# Side-chain requirements for a minibinder against a Verrucomicrobiota protein

The target is a soluble ligand binding domain-containing protein from a Verrucomicrobiota bacterium, possibly a single domain of it. Its site consists mostly of β-strands, mixing nonpolar residues such as V89 and M91 with charged ones such as E34 and K145. All structures and binding outcomes here are computer predictions, not measurements.

Target sequence: MNSSLARTVLRARRLIPLFILSGFLSSCGGVGWESHVYLRHNQNVPSSSVVAVVGKIKGVAVVSPPAKNLPPDTVVNNVQVKRGDVIAVVMFPTPAGLKSRLSSIIVGTQTQSVDGKTFVKELADKLQKKFGEPSKSPQVVRSVKETGS

Starting binder, 74 residues: MGEINVEITKIDGRLYRLTAIYRDDDGNLRGLAIIVPVDPNLDIDAILSKYPLSDENRRRIARLMKQLVKEVLS

This is the structural model for those sequences.
Amino acid sequence: MNSSLARTVLRARRLIPLFILSGFLSSCGGVGWESHVYLRHNQNVPSSSVVAVVGKIKGVAVVSPPAKNLPPDTVVNNVQVKRGDVIAVVMFPTPAGLKSRLSSIIVGTQTQSVDGKTFVKELADKLQKKFGEPSKSPQVVRSVKETGS
Amino acid sequence: MGEINVEITKIDGRLYRLTAIYRDDDGNLRGLAIIVPVDPNLDIDAILSKYPLSDENRRRIARLMKQLVKEVLS
């Protein structure tokens, strides 16, 4: 049962041509929305600052705070936030991640709705103001499985 | 039990970032990332063994990451 669902997910990734074949559905198969906030040069990203930034959004609740005890060499931490029915994750570099040249915060949701898109945009815009390179604006894109670049 | 979204992104040179967005056993939406040199001897299972993942999530994330690595190497 779960293996056939996992194979469906894998076939969905391998069916990128099928996704294109739909004609009007070039972006309809995604799992939600995501945005990347590209950091300024040498920008620190303390966990408390990330929590403070997301907390400025009206109606936001932190449902899972950043981890305090991460395995050694872990390169991202995350905070799970909620507004209404939309749950999003903010993945941000740890100090080890910054040393390894991670240069972005990723905001993502598995909620495909307009509310999901709007929440990701608001999160990304707030994080952009605090941490983001001014010459690079975050873009909210439909999140699809197994995208590579 | 949930959907898993896995991405691979080139950082520079031979280094890649692999990310996963997934649901833990409590239903919480989580993200993880690893930074790896992509080569044929990369042992994703060993790297993921360090993370507090359920056996099911570890297996599924590892499988998807291996597929992306294989596509990069081809």
């Amino acid at each position: 049962m779960n293996s056939s669902l996992a194979r469906t997910v894998l076939r969905a990734r391998r069916l990128i041509p099928l996704f294109i074949l739909s004609g009007f559905l070039s972006s309809c198969g995604g799992v939600g929305w995501e945005s990347h906030v590209y950091l300024r040069h040498n920008q620190n990203v303390p966990s408390s600052s990330v929590v403070a930034v997301v907390g400025k959004i009206k109606g936001v609740a932190v449902v899972s705070p950043p981890a305090k005890n991460l395995p050694p060499d872990t390169v991202v931490n995350n905070v799970q936030v909620k507004r209404g029915d939309v749950i999003a994750v903010v993945m941000f570099p740890t100090p080890a991640g910054l040393k390894s040249r991670l240069s972005s915060i990723i905001v993502g949701t598995q909620t495909q709705s307009v509310d999901g898109k709007t929440f990701v945009k608001e999160l990304a815009d707030k994080l952009q103001k605090k941490f983001g390179e001014p010459s690079k604006s975050p873009q909210v894109v439909r999140s699809v499985k197994e995208t590579g670049s | 039990m949930g959907e898993i979204n896995v991405e691979i992104t080139k950082i520079d040179g031979r280094l890649y970032r692999l990310t996963a967005i997934y649901r833990d056993d409590d239903g919480n939406l989580r993200g993880l990332a690893i930074i790896v040199p992509v080569d044929p001897n990369l042992d994703i299972d060993a790297i993921l063994s360090k993370y507090p993942l359920s056996d099911e999530n570890r297996r599924r994330i590892a499988r998807l990451m291996k597929q992306l690595v294989k596509e990069v190497l081809s």

Edits always refer to the binder, and each design is built on, and compared with, the best design so far.

## The binder's sheet and second helix

The first edit, A33L, enlarges a third-strand alanine that rests against the target's V76. The modelled interaction gets much weaker, and no reliable pose emerges. The space probably accommodates a methyl group but not a branched leucine.

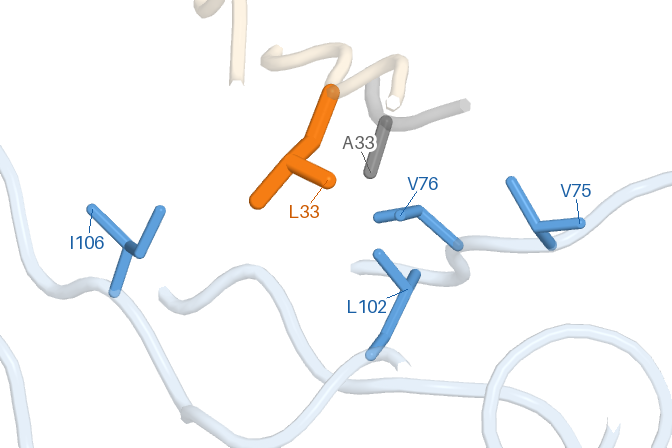
A33L near the target's V75, V76 and L102, with the old side chain gray, the new one orange and target residues blue. Dashes in these pictures mark polar contacts in a single prediction; some don't hold up in repeat predictions, and the text doesn't count them.

L64V shortens a second-helix leucine lying against the target's E146. Predicted binding is essentially unchanged, so leucine stays. The pose shifts, but valine still reaches E146, suggesting some tolerance of size here.

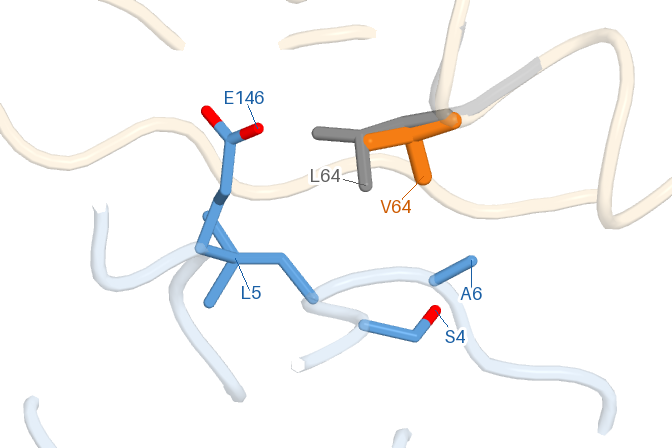
L64V near the target's E146, with the old binder laid onto the new pose.

On the second strand, I21S replaces an isoleucine touching the target's V89 and M91. This design is predicted to bind far worse. Its placement becomes uncertain, plausibly because a small polar serine cannot cover that hydrophobic patch.

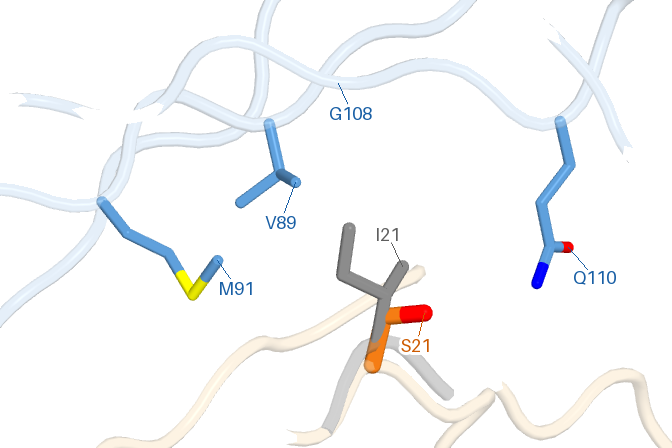
I21S laid onto the earlier pose, near the target's V89 and M91.

The next design combines N5R, I35D and L64K. First-strand N5 hydrogen-bonds to the target's S143 and V144 backbone, third-strand I35 touches its V75, S100 and L102, and L64 meets its E146. Predicted binding weakens sharply. With no dependable pose and several new charges, the loss cannot be assigned to one edit.

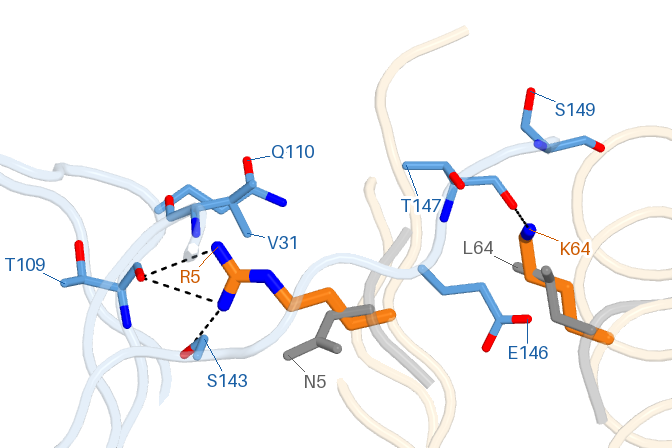
N5R and L64K near the target's Q110, S143 and E146.

E7F, G31A and L68K also arrive together. First-strand E7 lies near the like-charged E34 of the target, third-strand G31 bonds through its backbone to the target's N78, and helical L68 has no lasting contact. The modelled interaction gets weaker. The binder finds no convincing position, leaving the cause unresolved.

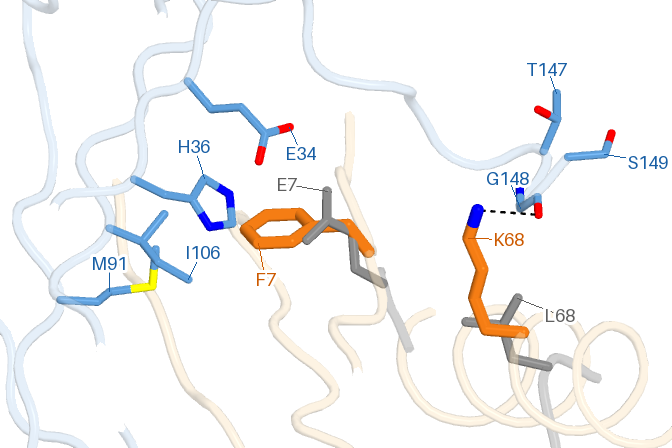
E7F and L68K with the target's E34, H36, M91 and T147.

Another design joins N5I and I35D, at the positions just described, with R30Q, which replaces a third-strand arginine hydrogen-bonded to the target's S64. It is predicted to bind much more weakly and lacks a trustworthy pose. Isoleucine cannot make the side-chain hydrogen bonds of N5, a possible cost that this combination does not isolate.

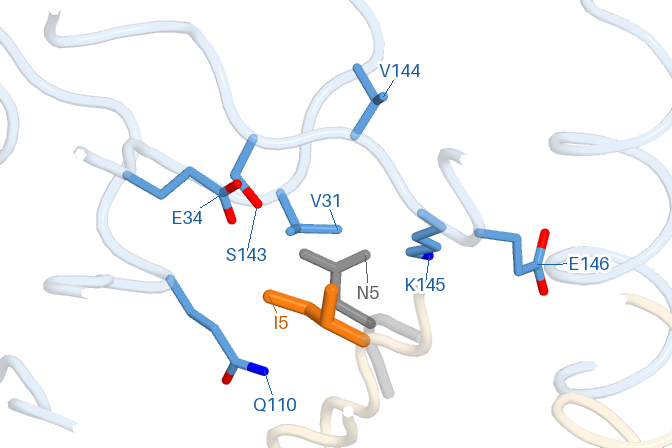
N5I laid onto the earlier pose, near the target's S143, V144 and K145.

## The amino-terminal loop and first strand

E3D shortens a loop glutamate that forms a salt bridge with the target's K145 and a backbone hydrogen bond to its Q110. The modelled interaction gets stronger, making this the best design so far. Aspartate keeps the Q110 bond and still touches K145, though the salt bridge is absent in this model. These contacts do not explain the gain.

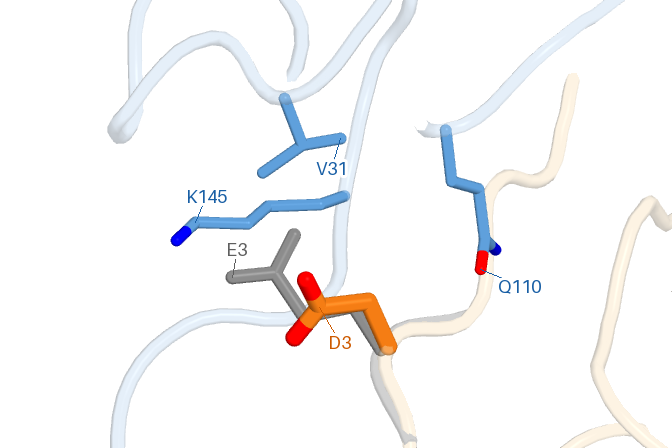
E3D near the target's Q110 and K145, with the old binder laid onto the new pose.

E7Q neutralizes the glutamate beside the target's E34. The design is predicted to bind more tightly, and the edit is carried forward. Glutamine settles against E34, probably because the repulsion is gone while size and polarity remain. The binder's V6 now pairs backbones with the target's V144, and the binder's R17 bonds to the target's H36, although some contacts elsewhere lapse.

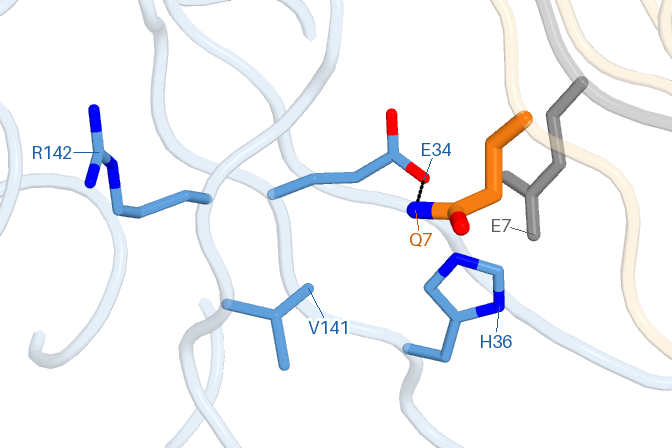
E7Q near the target's E34 and H36.

## Around the target's R101 and central strands

R30Q and I35D return, now with K50W. Beforehand, R30 bonds to the target's S64, I35 touches its L102, and first-helix K50 has no steady partner. Predicted binding improves, and all three edits are kept. D35 pairs backbones with the target's R101 and hydrogen-bonds to S103, side chain and backbone alike. W50 lies against that same arginine, while Q30 only grazes the target's N78 and V89.

Aspartate plausibly suits this polar loop, and an aromatic ring the arginine, but no edit earns sole credit. The earlier losses involving I35D both replaced N5, which casts suspicion on that change, though the background also differed.

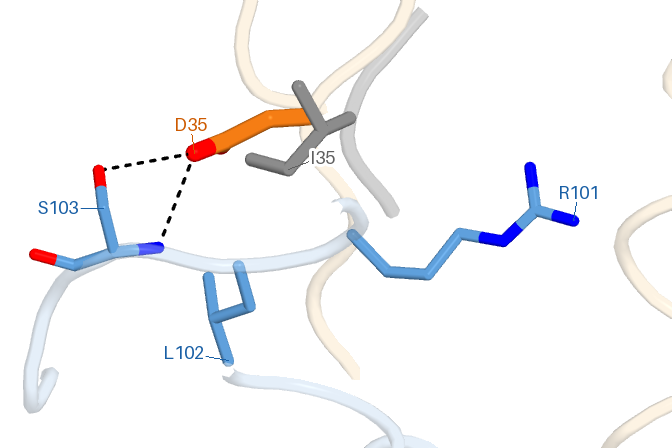
I35D near the target's R101, L102 and S103, with the old binder laid onto the new pose.

Y51I replaces a loop tyrosine resting on the target's V76. The result is predicted to bind far more weakly. Isoleucine makes no stable target contact, and the binder's R17, I21 and A33 lose packing against the target's L102 or M91. The ring's reach may help seat the whole sheet.

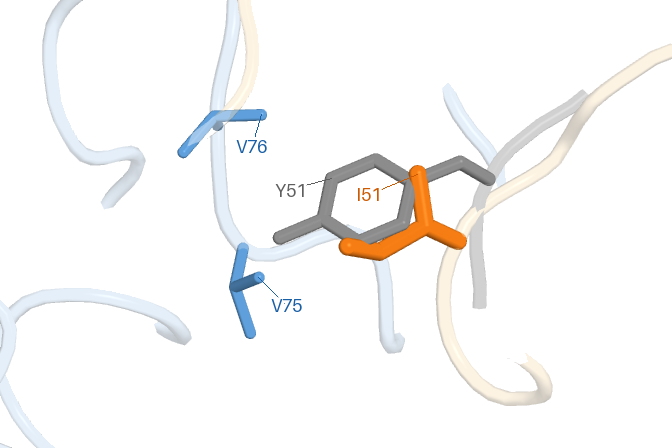
Y51I near the target's V75 and V76.

I21F puts a ring where isoleucine touches the target's V89, M91, G108 and Q110. The modelled interaction weakens. Phenylalanine keeps most of these contacts and reaches the target's E34, but the binder's D35 loses its bond to the target's S103 backbone. Taken with I21S, this suggests a need for a medium-sized aliphatic side chain.

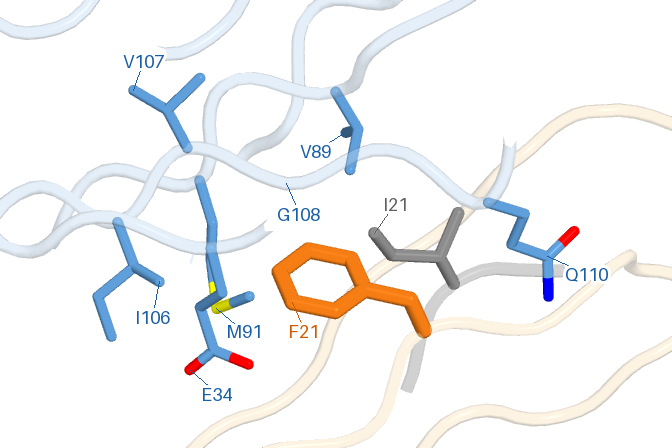
I21F near the target's E34, V89, M91 and G108.

I4W and I11V, both on the first strand, are next combined with Y51I. I4 pairs backbones with the target's E146, I11 touches its Y38, and Y51 its V76. Predicted binding falls steeply, with no settled pose. Y51I alone had a large cost, so little can be inferred about the other edits.

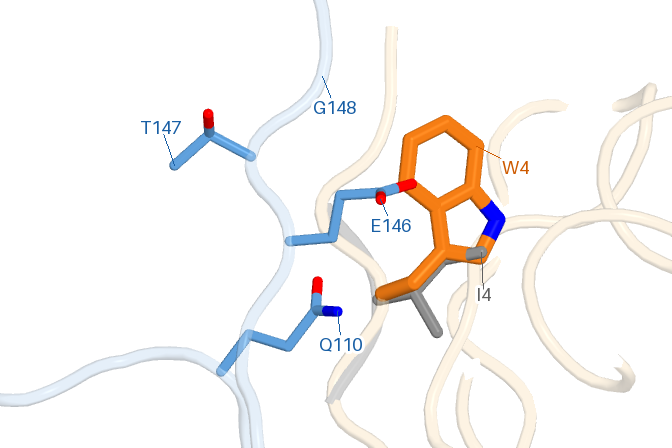
I4W laid onto the earlier pose, near the target's E146 and T147.

## The margins and the paired strand

R23A truncates a second-strand arginine that only brushes the target's I87 and Q110. The design is predicted to bind about as well, and the edit is not retained. Alanine has no persistent contact, so the arginine apparently contributes little.

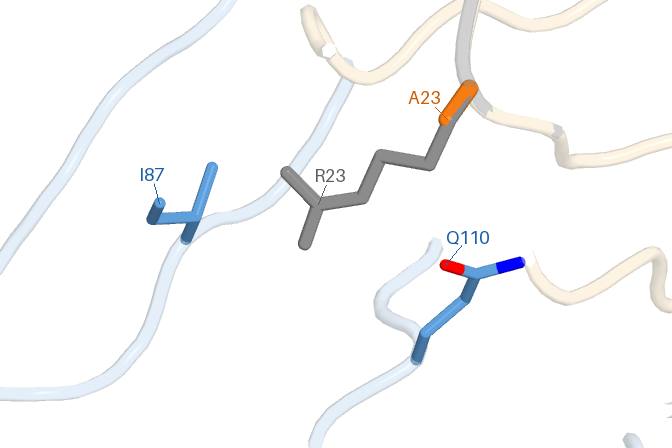
R23A near the target's I87 and Q110.

D3E, K10Y and L29F come next. D3 by now bonds to the target's Q110 and G148 and forms a salt bridge with K145. First-strand K10 pairs backbones with the target's Q139, and third-strand L29 nestles among its Q80, I87, A88, V89 and Q110. The modelled interaction becomes far weaker, and the pose is uncertain. D3E undoes an earlier gain and phenylalanine may crowd its surroundings, but the effects cannot be separated.

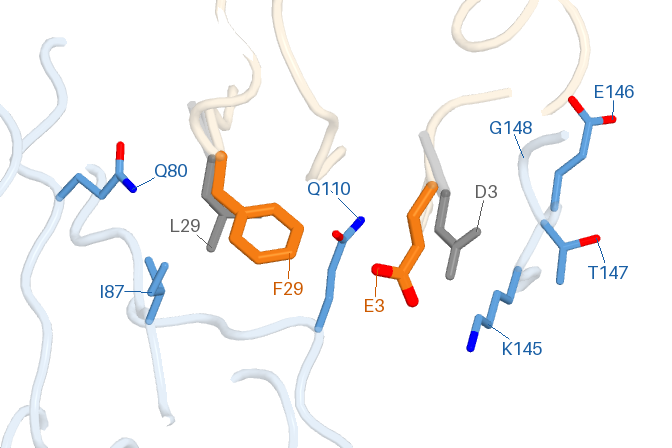
L29F and D3E laid onto the earlier pose, near the target's Q80, I87 and K145.

W50F shrinks the ring lying on the target's R101. Predicted binding holds about level, and tryptophan stays. Phenylalanine touches the target's D73 and V75 instead, perhaps offsetting contacts that the binder's D35 loses with the target's R101 and S103.

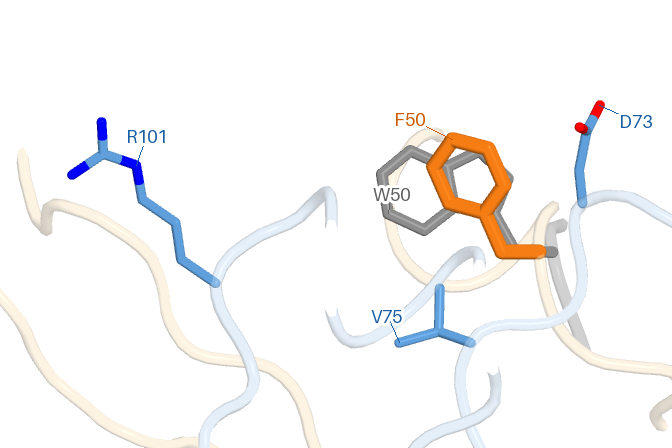
W50F near the target's D73, V75 and R101.

V6G removes the side chain of a first-strand valine whose backbone pairs with the target's V144. This design is predicted to bind much worse and cannot be placed reliably. Glycine could form the same bond, but its flexibility probably destabilizes the strand that presents it.

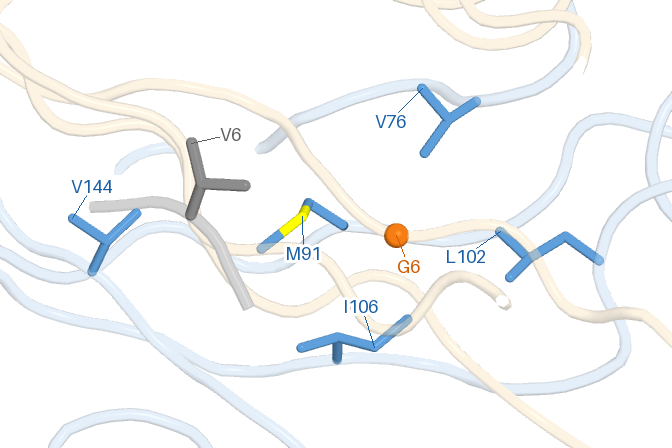
V6G laid onto the earlier pose, with the target's M91, I106 and V144.

D3W replaces the aspartate that engages the target's Q110, K145, T147 and G148. The modelled interaction is much weaker. The pose shifts, and tryptophan touches the target's Q110 and T147 without the salt bridge or hydrogen bonds. A short acid seems to fit here better than either a longer acid or a bulky ring.

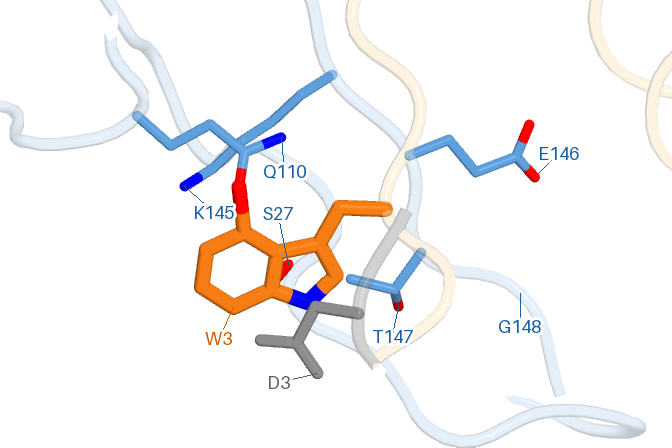
D3W near the target's Q110, K145, T147 and G148.

## What the target asks of a binder

The best design overall carries E3D, E7Q, R30Q, I35D and K50W. It is predicted to bind far better than the start, with a confidently modelled interface.

Final binder: MGDINVQITKIDGRLYRLTAIYRDDDGNLQGLAIDVPVDPNLDIDAILSWYPLSDENRRRIARLMKQLVKEVLS

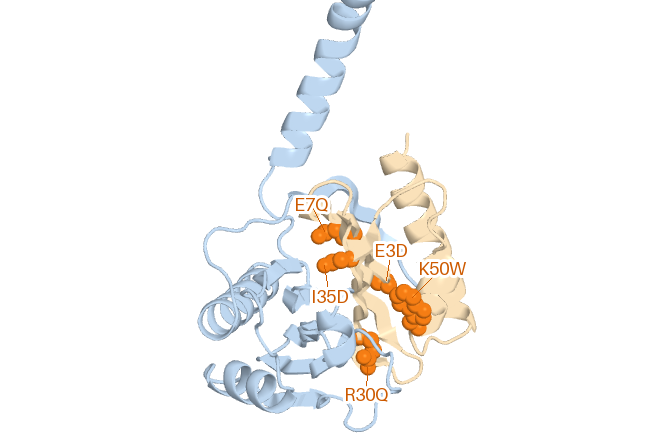
The final complex, with the target pale blue, the binder pale orange and side chains that differ from the start as orange spheres.

The predictions favor a binder whose first strand pairs, through positions 4, 6, 8 and 10, with the target's Q139 to E146, with strand-forming valine at 6. They favor aspartate at binder position 3 beside the target's K145, and neutral glutamine at 7 beside its E34. Nonpolar contacts call for isoleucine at 21 over the target's V89 and M91, small alanine at 33, and tyrosine at 51 against its V76. Aspartate at 35 with an aromatic residue at 50 suits the target's R101 loop, although the evidence comes from combined edits. Keeping the binder's N5 and L29 is prudent on similarly indirect grounds, while positions 23 and 64 tolerate the smaller residues tried.

The changes to avoid, by these predictions, are bulk at 3 or 33, glycine at 6, a negative charge at 7, a small polar or aromatic residue at 21, and loss of the ring at 51.